Mutating a minibinder against holo-[acyl-carrier-protein] synthase

A tryptophan sat on one helix of the target, a bacterial holo-[acyl-carrier-protein] synthase, at a site it shared with several phenylalanines and arginines. All structures and binding effects described here were inferred by computation, and none was observed in an experiment.

Target sequence: MILGMGSDLIDIRRIEKSIERHGDRFTARCFTQIEQQRSDARRNRAASYAKRFAAKEACAKALGTGIARGVFWREMGVVNLDGGKPTMELTGRAAEHLAGLTPDGMTARIHLTITDDYPLAQAFVIIEAV

Starting binder, 67 residues: MTREEENEILVQAILAASKSMSEDDFRDVLILLFVYIDDEDAIDKLYHLMRSGNATPEEVYKILESI

Here is the predicted structure of the unmutated complex.
Amino acid sequence: MILGMGSDLIDIRRIEKSIERHGDRFTARCFTQIEQQRSDARRNRAASYAKRFAAKEACAKALGTGIARGVFWREMGVVNLDGGKPTMELTGRAAEHLAGLTPDGMTARIHLTITDDYPLAQAFVIIEAV
Amino acid sequence: MTREEENEILVQAILAASKSMSEDDFRDVLILLFVYIDDEDAIDKLYHLMRSGNATPEEVYKILESI
């Protein structure tokens, strides 16, 4: 059963500017430690951050709340499974909200895909109950 | 930078995005809110106000001063 779906398209150049202007104040505030470690290791840091930012926006849409309605960027972290497949790990209020959407006796699963083609980064999220 | 200077940056960004009604501008302002403000409820109020298209300096300062 699909609980929600969302997508987001972002201009990497806007993320580049935010990194340039705010540095760690932006990246530490809005991204998990795992996301920062992975993105900071990439040749194109801005594209990596932009894809992860789009993933969080898409996830917030799939939850039906948007970012500012009690679901925050650090609570929706991109992580990679074995083989490098990306997914979302929810914590805090984001996890609580997902639990509230999930029917009793079922388990939520998050499907994420991310891509970029400069200057655009894109993410799609599907949340299902199984 | 002083809190007064940070608040003025936020006010001008919120007012401009509220006029443009651009999703990219909303995103840029939301990043600024998270950079400068720890109070999550204040961030939510400011973001909602901005997206209304009718933000005024008085409303924005009232929220900022409540933190």
């Amino acid at each position: 059963m699909i609980l929600g779906m969302g997508s987001d398209l972002i201009d990497i150049r806007r993320i580049e500017k935010s990194i340039e202007r705010h540095g760690d104040r932006f990246t530490a505030r809005c991204f998990t430690q795992i996301e920062q470690q992975r993105s900071d290791a990439r040749r194109n840091r801005a594209a990596s951050y932009a894809k992860r930012f789009a993933a969080k926006e898409a996830c917030a849409k799939a939850l039906g709340t948007g970012i500012a309605r009690g679901v925050f960027w650090r609570e929706m972290g991109v992580v990679n499974l074995d083989g490098g497949k990306p997914t979302m790990e929810l914590t805090g209020r984001a996890a609580e909200h997902l639990a509230g959407l999930t029917p009793d006796g079922m388990t939520a699963r998050i499907h994420l895909t991310i891509t970029d083609d400069y200057p655009l980064a894109q993410a799609f999220v599907i949340i299902e109950a199984v | 930078m002083t809190r007064e200077e940070e608040n003025e940056i936020l006010v001008q960004a919120i007012l401009a995005a509220s006029k443009s009604m651009s999703e990219d501008d909303f995103r840029d302002v939301l990043i600024l809110l998270f950079v400068y403000i720890d109070d999550e409820d204040a961030i939510d109020k400011l973001y909602h106000l901005m997206r209304s298209g009718n933000a005024t300096p008085e409303e924005v300062y009232k929220i900022l001063e409540s933190i």

The binder met the target mainly through its second helix. Binder L30, I31, F34 and V35 covered a largely nonpolar patch that included target F26, F53 and W73. Binder D24, D25 and D28 formed salt bridges with target R14, and binder R27 with target D8 and E57. A script chose the mutations, always in the binder, and each mutant was built on and compared with the incumbent, the best design so far.

Against the target, the I31T/E40M mutant was predicted to perform worse than the starting design. In helix 2, I31 had rested on target S18, F26 and F53, whereas threonine reached only F26. In helix 3, E40 gave up a salt bridge with target R93, and methionine lay against target V71 instead. A smaller, more polar residue probably suited the aromatic patch poorly, but either mutation could have been responsible.

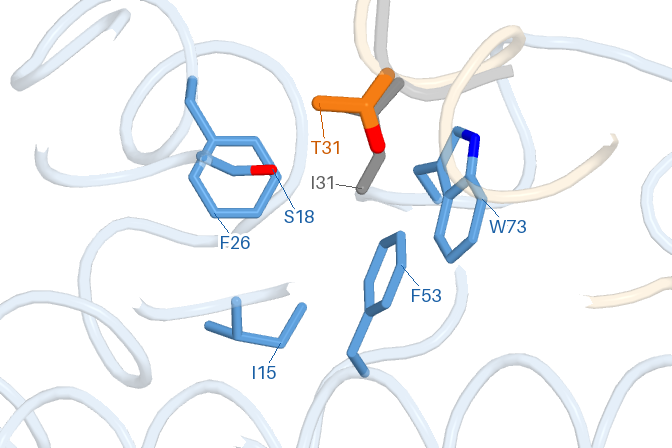
I31T near target S18, F26 and F53, with the old side chain gray, the new one orange and target residues blue. Only one of the repeated predictions is pictured each time, with dashes for its possible hydrogen bonds; only those that persist from model to model count as bonds in the text.

D25N/F34D looked like a large step backward in the prediction, and no reliable binding pose emerged. D25 had paired with target R14, while F34, toward the end of helix 2, had nestled against target R29, C30 and W73. Burying a carboxylate in place of an aromatic ring is usually costly, though the lost charge at position 25 may also have mattered.

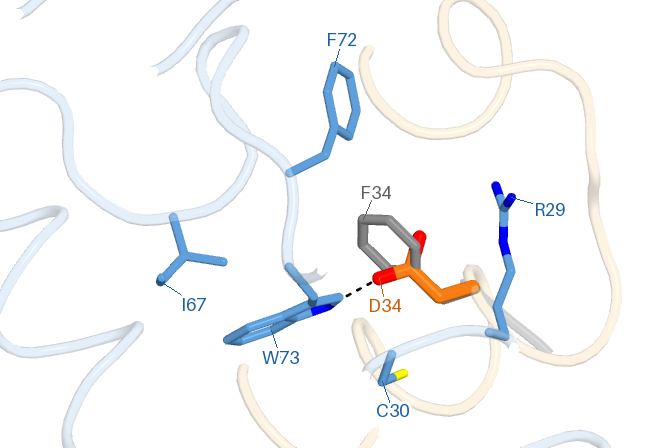
F34D with target R29, C30, I67, F72 and W73.

Predicted affinity following L30M/D44E turned out about unchanged, so the incumbent stayed. Methionine kept leucine's contact with target W73 and extended to target I67 and A68. In helix 3, D44 had only grazed the target's loop, while the longer glutamate leaned on its A68 and paired with R93. Binder R27 lost its salt bridge to target E57, perhaps offsetting those gains.

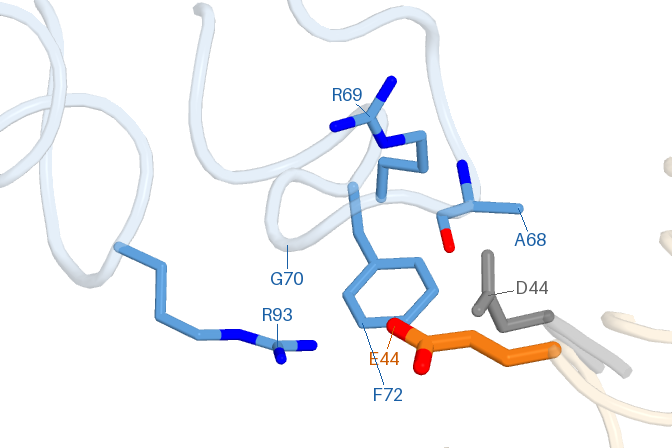
D44E near target A68, R69, F72 and R93.

As for V35H/D44W, the binder was expected to end up binding worse. Histidine added hydrogen bonds with target H22 and R25 but lost valine's contact with target F26. Tryptophan spread over target I67, A68 and F72, while binder E40 parted from target R93. The new contacts may not have repaid the lost nonpolar packing, or the bulkier rings may have fitted awkwardly.

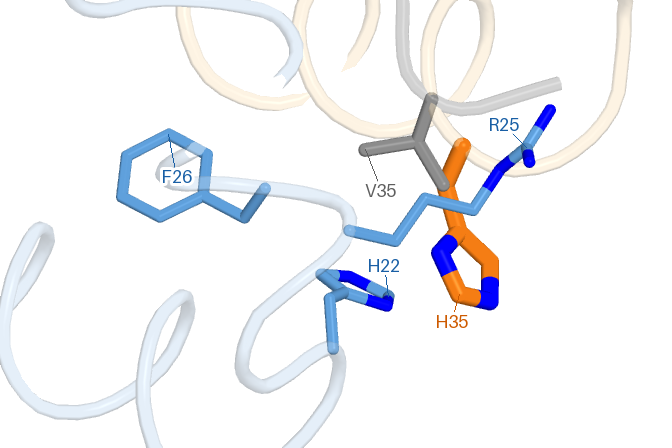
V35H with target H22, R25 and F26.

The R27L/F34Y mutant performed worse than the incumbent in the model, and it bound in a different pose. R27 had bridged to target D8 and E57 while lying along I10 and F53, whereas leucine ended up at target R29. Residue 34 left the W73 patch for target R21 and H22. Losing the charge pairs or adding a hydroxyl could each have unseated the helix.

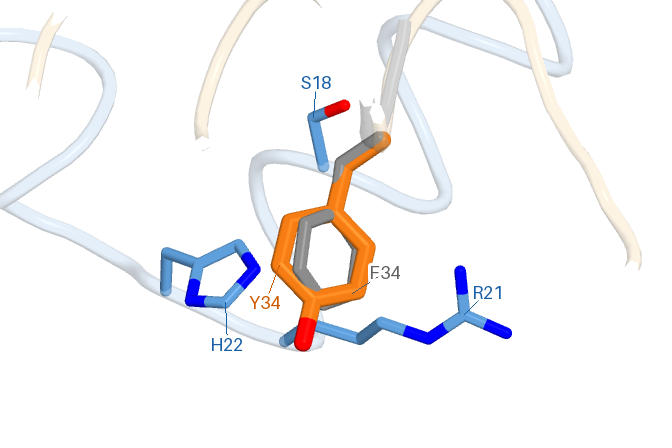
F34Y near target S18, R21 and H22, with the old binder laid onto the new pose.

E6K/D44V looked like an improvement in predicted binding and became the incumbent. In helix 1, position 6 lost its salt bridge with target R25, and lysine found no lasting partner. Valine at 44 settled against target F72, where aspartate had scarcely met the loop. That modest nonpolar contact offered the simpler explanation, although neither mutation was tested alone.

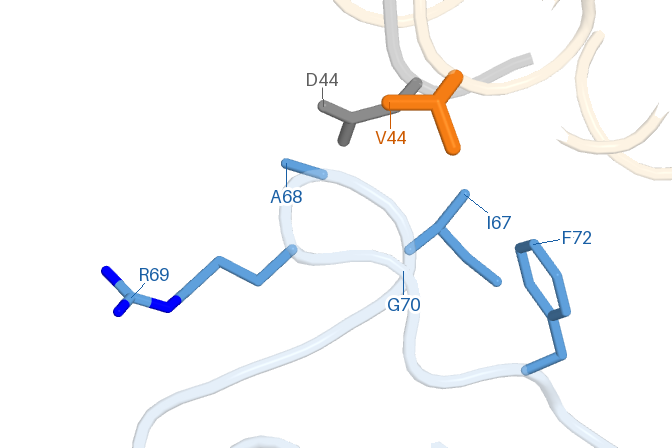
D44V beside the target loop residues I67, A68, R69, G70 and F72.

Computed affinity following L30A turned out much higher, and this mutant took over with K6 and V44 retained. Leucine had touched target I67 and W73, but alanine touched only W73. Binder D25 also lost its salt bridge with target R14. Such losses did not explain the gain. Possibly the small methyl group let helix 2 sit more comfortably against the tryptophan, which would also fit the lack of benefit when methionine was tried there.

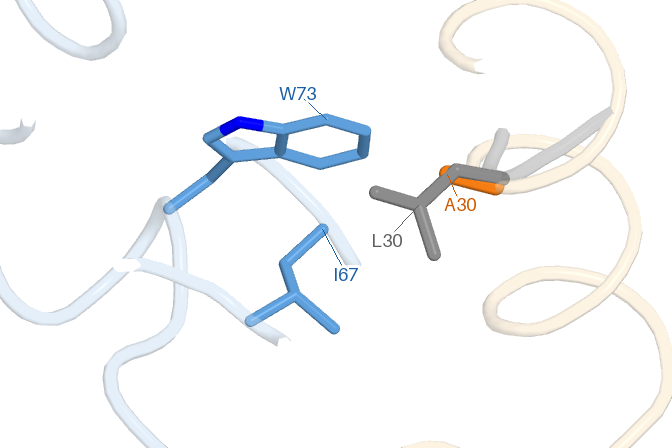
L30A with target I67 and W73.

With E40D, the binder was predicted to bind about as well as before, and the mutation was not kept. In this incumbent, E40 lay against target F72, and the shorter aspartate did the same. The contact apparently did not need glutamate's extra length.

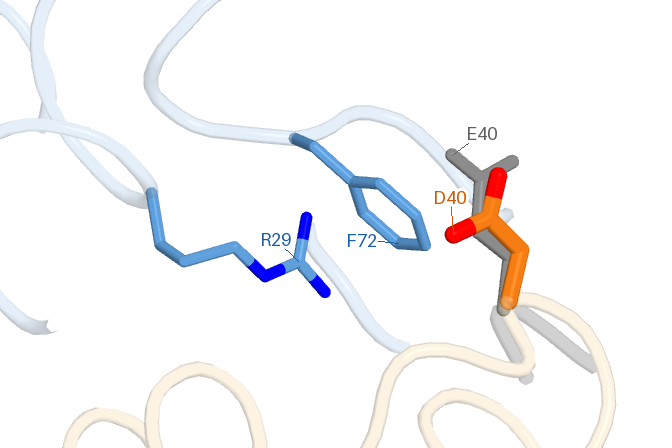
E40D near target R29 and F72.

Against the target, A30V/E40Y was modelled as performing far worse than the incumbent. Valine still met target W73. Tyrosine kept the contact with target F72, reached G70 and hydrogen-bonded to the V71 backbone. However, binder I31 slipped off target S18, and binder F34 stopped packing against target R29. Crowding by the branched valine would agree with the alanine result, but the tyrosine could also have shifted the binder.

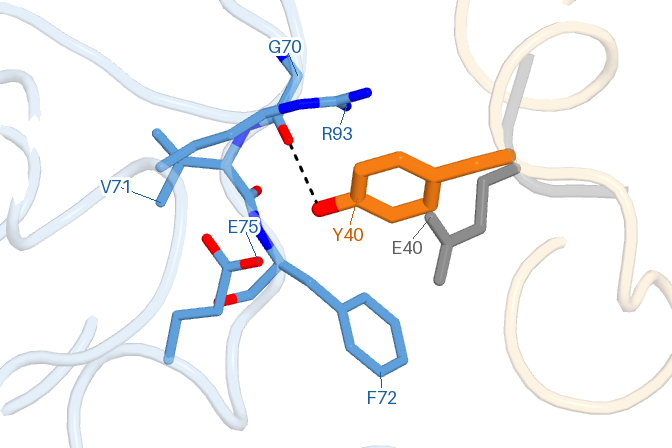
E40Y near target G70, V71, F72 and R93.

L33M/E65D looked like a wash computationally and was set aside. Neither position, in helices 2 and 4 respectively, engaged the target consistently before or after. Binder I31 lost touch with target S18, and binder F34 with target C30, at no evident cost.

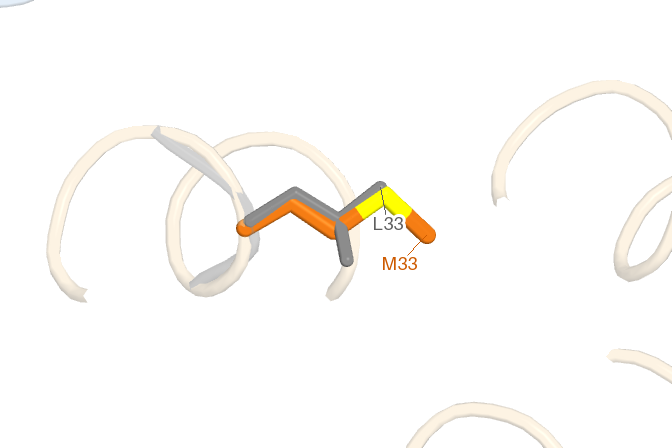
L33M, with no target residue close enough to be drawn.

Expected affinity following D25G/D38N was essentially unchanged, and the incumbent stood. D25 by then only brushed target R14, and glycine had no stable contact. In the loop after helix 2, asparagine gave up D38's salt bridge with target R29, while binder V35 gained a backbone hydrogen bond to target R25. Both acids seemed dispensable in this background, which cast more suspicion on F34D in the earlier D25N/F34D pair.

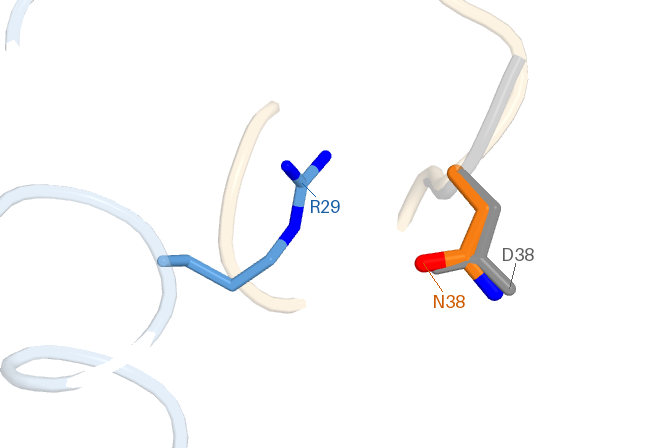
D38N beside target R29.

As for F34Q, the binder came out binding far worse in the prediction. Phenylalanine had fitted among target R29, C30, I67, F72 and W73. Glutamine preserved the backbone hydrogen bond to R29 but packed only against F72 and W73. This single mutation isolated position 34, and it suggested that a flexible amide could not replace a broad nonpolar ring in that pocket.

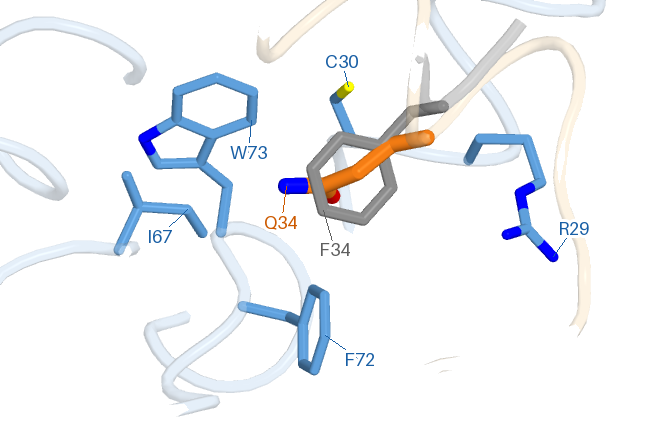
F34Q among target R29, C30, I67, F72 and W73.

The I37L mutant was predicted to perform on par with the incumbent and was not adopted. This loop residue hydrogen-bonded to target R29 through its backbone, which leucine could do as well as isoleucine.

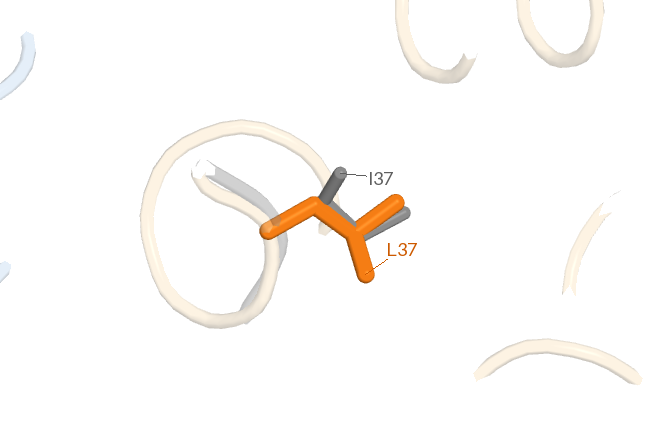
I37L, shown without target residues because none was near enough.

I9E/H48R looked like a step forward in computed binding and became the incumbent. In helix 1, I9 had made no regular contact, whereas glutamate formed a salt bridge with target R21. In helix 3, H48 had just skimmed target A68, whereas arginine lay against it and hydrogen-bonded to its backbone. Either or both could have helped by fastening the edges of the interface, even though binder K6 now sat near the similarly charged target R25.

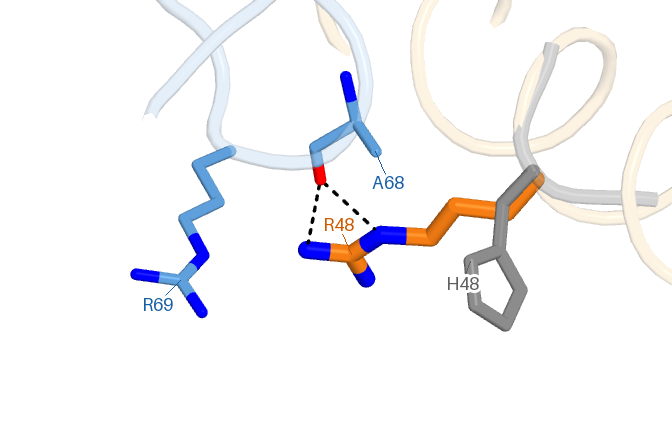
H48R with target A68 and R69.

Predicted affinity following I37L, now on the design carrying E9 and R48, turned out about the same, so isoleucine stayed. The backbone bond to target R29 persisted. Binder D38 paired with target R25 and binder K6 was no longer close to it, but this seemingly better charge arrangement brought no clear benefit.

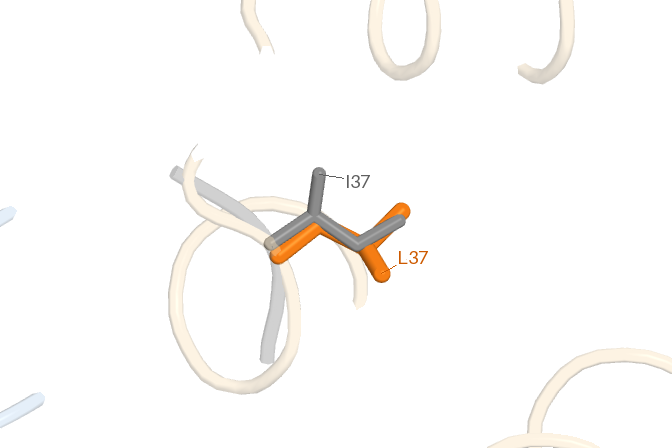
I37L, with no target residue within drawing range.

As for E40D/N54K, the binder was expected to bind about as well as before, and neither mutation was carried forward. Aspartate again preserved the contact with target F72. Position 54, in the loop after helix 3, had no steady partner on the target as asparagine or lysine.

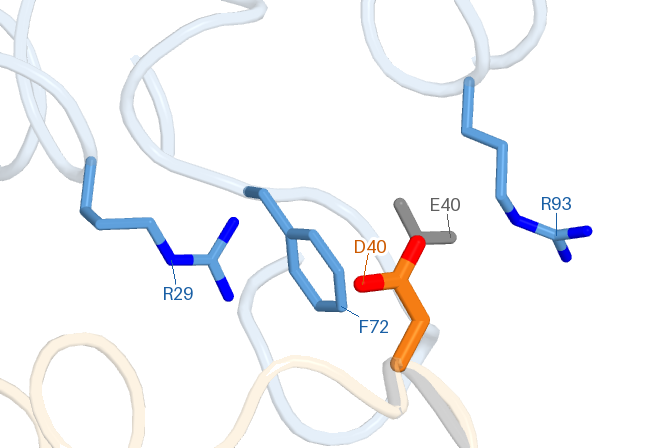
E40D near target R29, F72 and R93.

R3Q/I37L performed level with the incumbent in the model and did not replace it. Position 3, early in helix 1, was outside the interface with either side chain, and leucine at 37 kept the backbone bond to target R29.

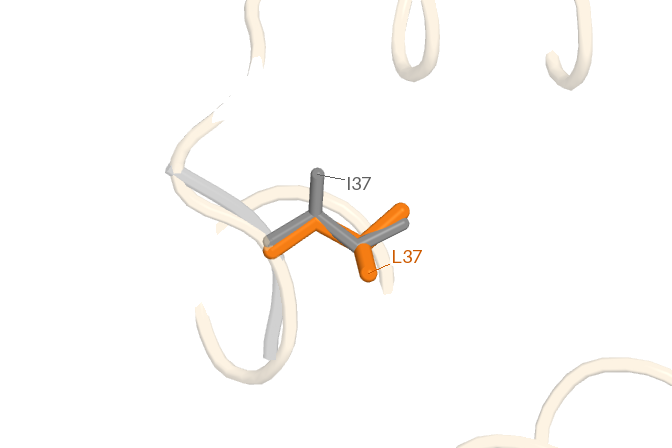
I37L, with no target residue near enough to appear.

F34R/Y47F looked like a step backward for predicted binding. Arginine packed against target R29, C30 and W73 but lost the ring's contacts with I67 and F72, and it placed a positive charge beside R29. In helix 3, phenylalanine kept tyrosine's contacts with target I67 and A68. Position 34 was therefore the likelier cause, in line with the glutamine result, although the mutations were not separated.

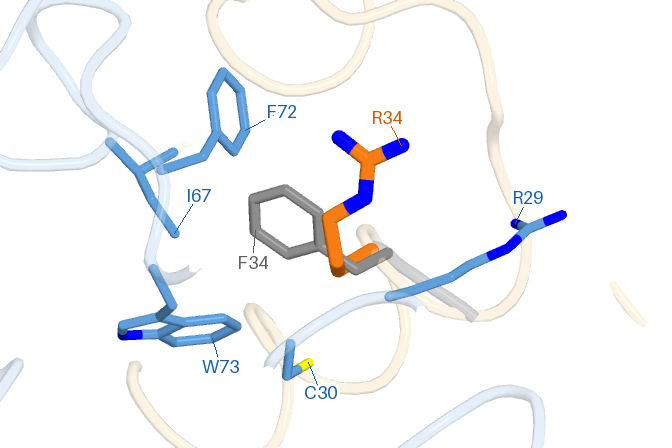
F34R among target R29, C30, I67, F72 and W73.

Computed affinity following A13K/E40D was about unchanged, and the incumbent remained. In helix 1, A13 had been clear of the target, while lysine came near the positive target R21. Aspartate at 40 stayed on target F72. Binder D38 paired with target R25 as binder K6 lost its proximity to it, so the electrostatic changes may have cancelled or simply been weak.

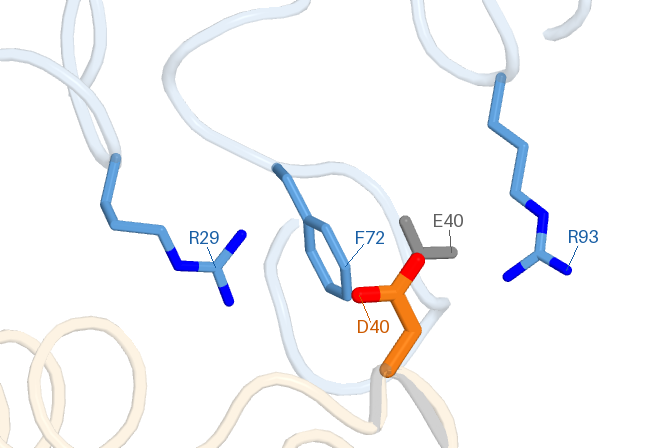
E40D with target R29, F72 and R93.

The best design overall carried E6->K/I9->E/L30->A/D44->V/H48->R. It was predicted to bind far better than the start, with a confidently modelled interface.

Final binder: MTREEKNEELVQAILAASKSMSEDDFRDVAILLFVYIDDEDAIVKLYRLMRSGNATPEEVYKILESI

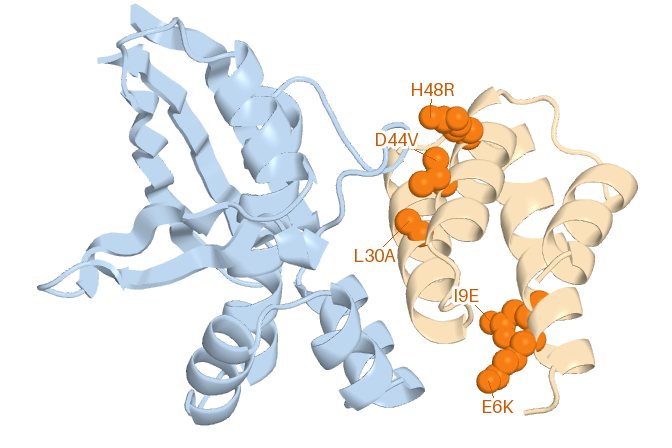
The whole final complex, with the target pale blue, the binder pale orange and the side chains that differ from the start as orange spheres.

The predictions favored a nonpolar face on binder helix 2, with alanine at 30 against target W73 and phenylalanine at 34 among target R29, I67, F72 and W73. Those two positions had the clearest support, from single mutations. Aliphatic I31 and V35 covered target F26, and polar replacements appeared only in paired mutants with poorer predictions. Binder R27 supplied a positive charge for target D8 and E57, and binder D24 and D28 supplied negative charges for target R14.

At the edges, the favored design placed an acid at 9 for target R21, a small hydrophobic residue at 44 for target A68 and F72, an aromatic ring at 47 for target I67 and A68, and an arginine at 48 for the A68 backbone. The gains involving 9, 44 and 48 all came in pairs. Position 37 accepted leucine and position 40 either acid. The predictions argued against anything larger than alanine at 30, polar or charged side chains at 34 and, less certainly, removal of R27 or bulky aromatics at 40 and 44. Extra contacts alone did not reliably improve predicted binding.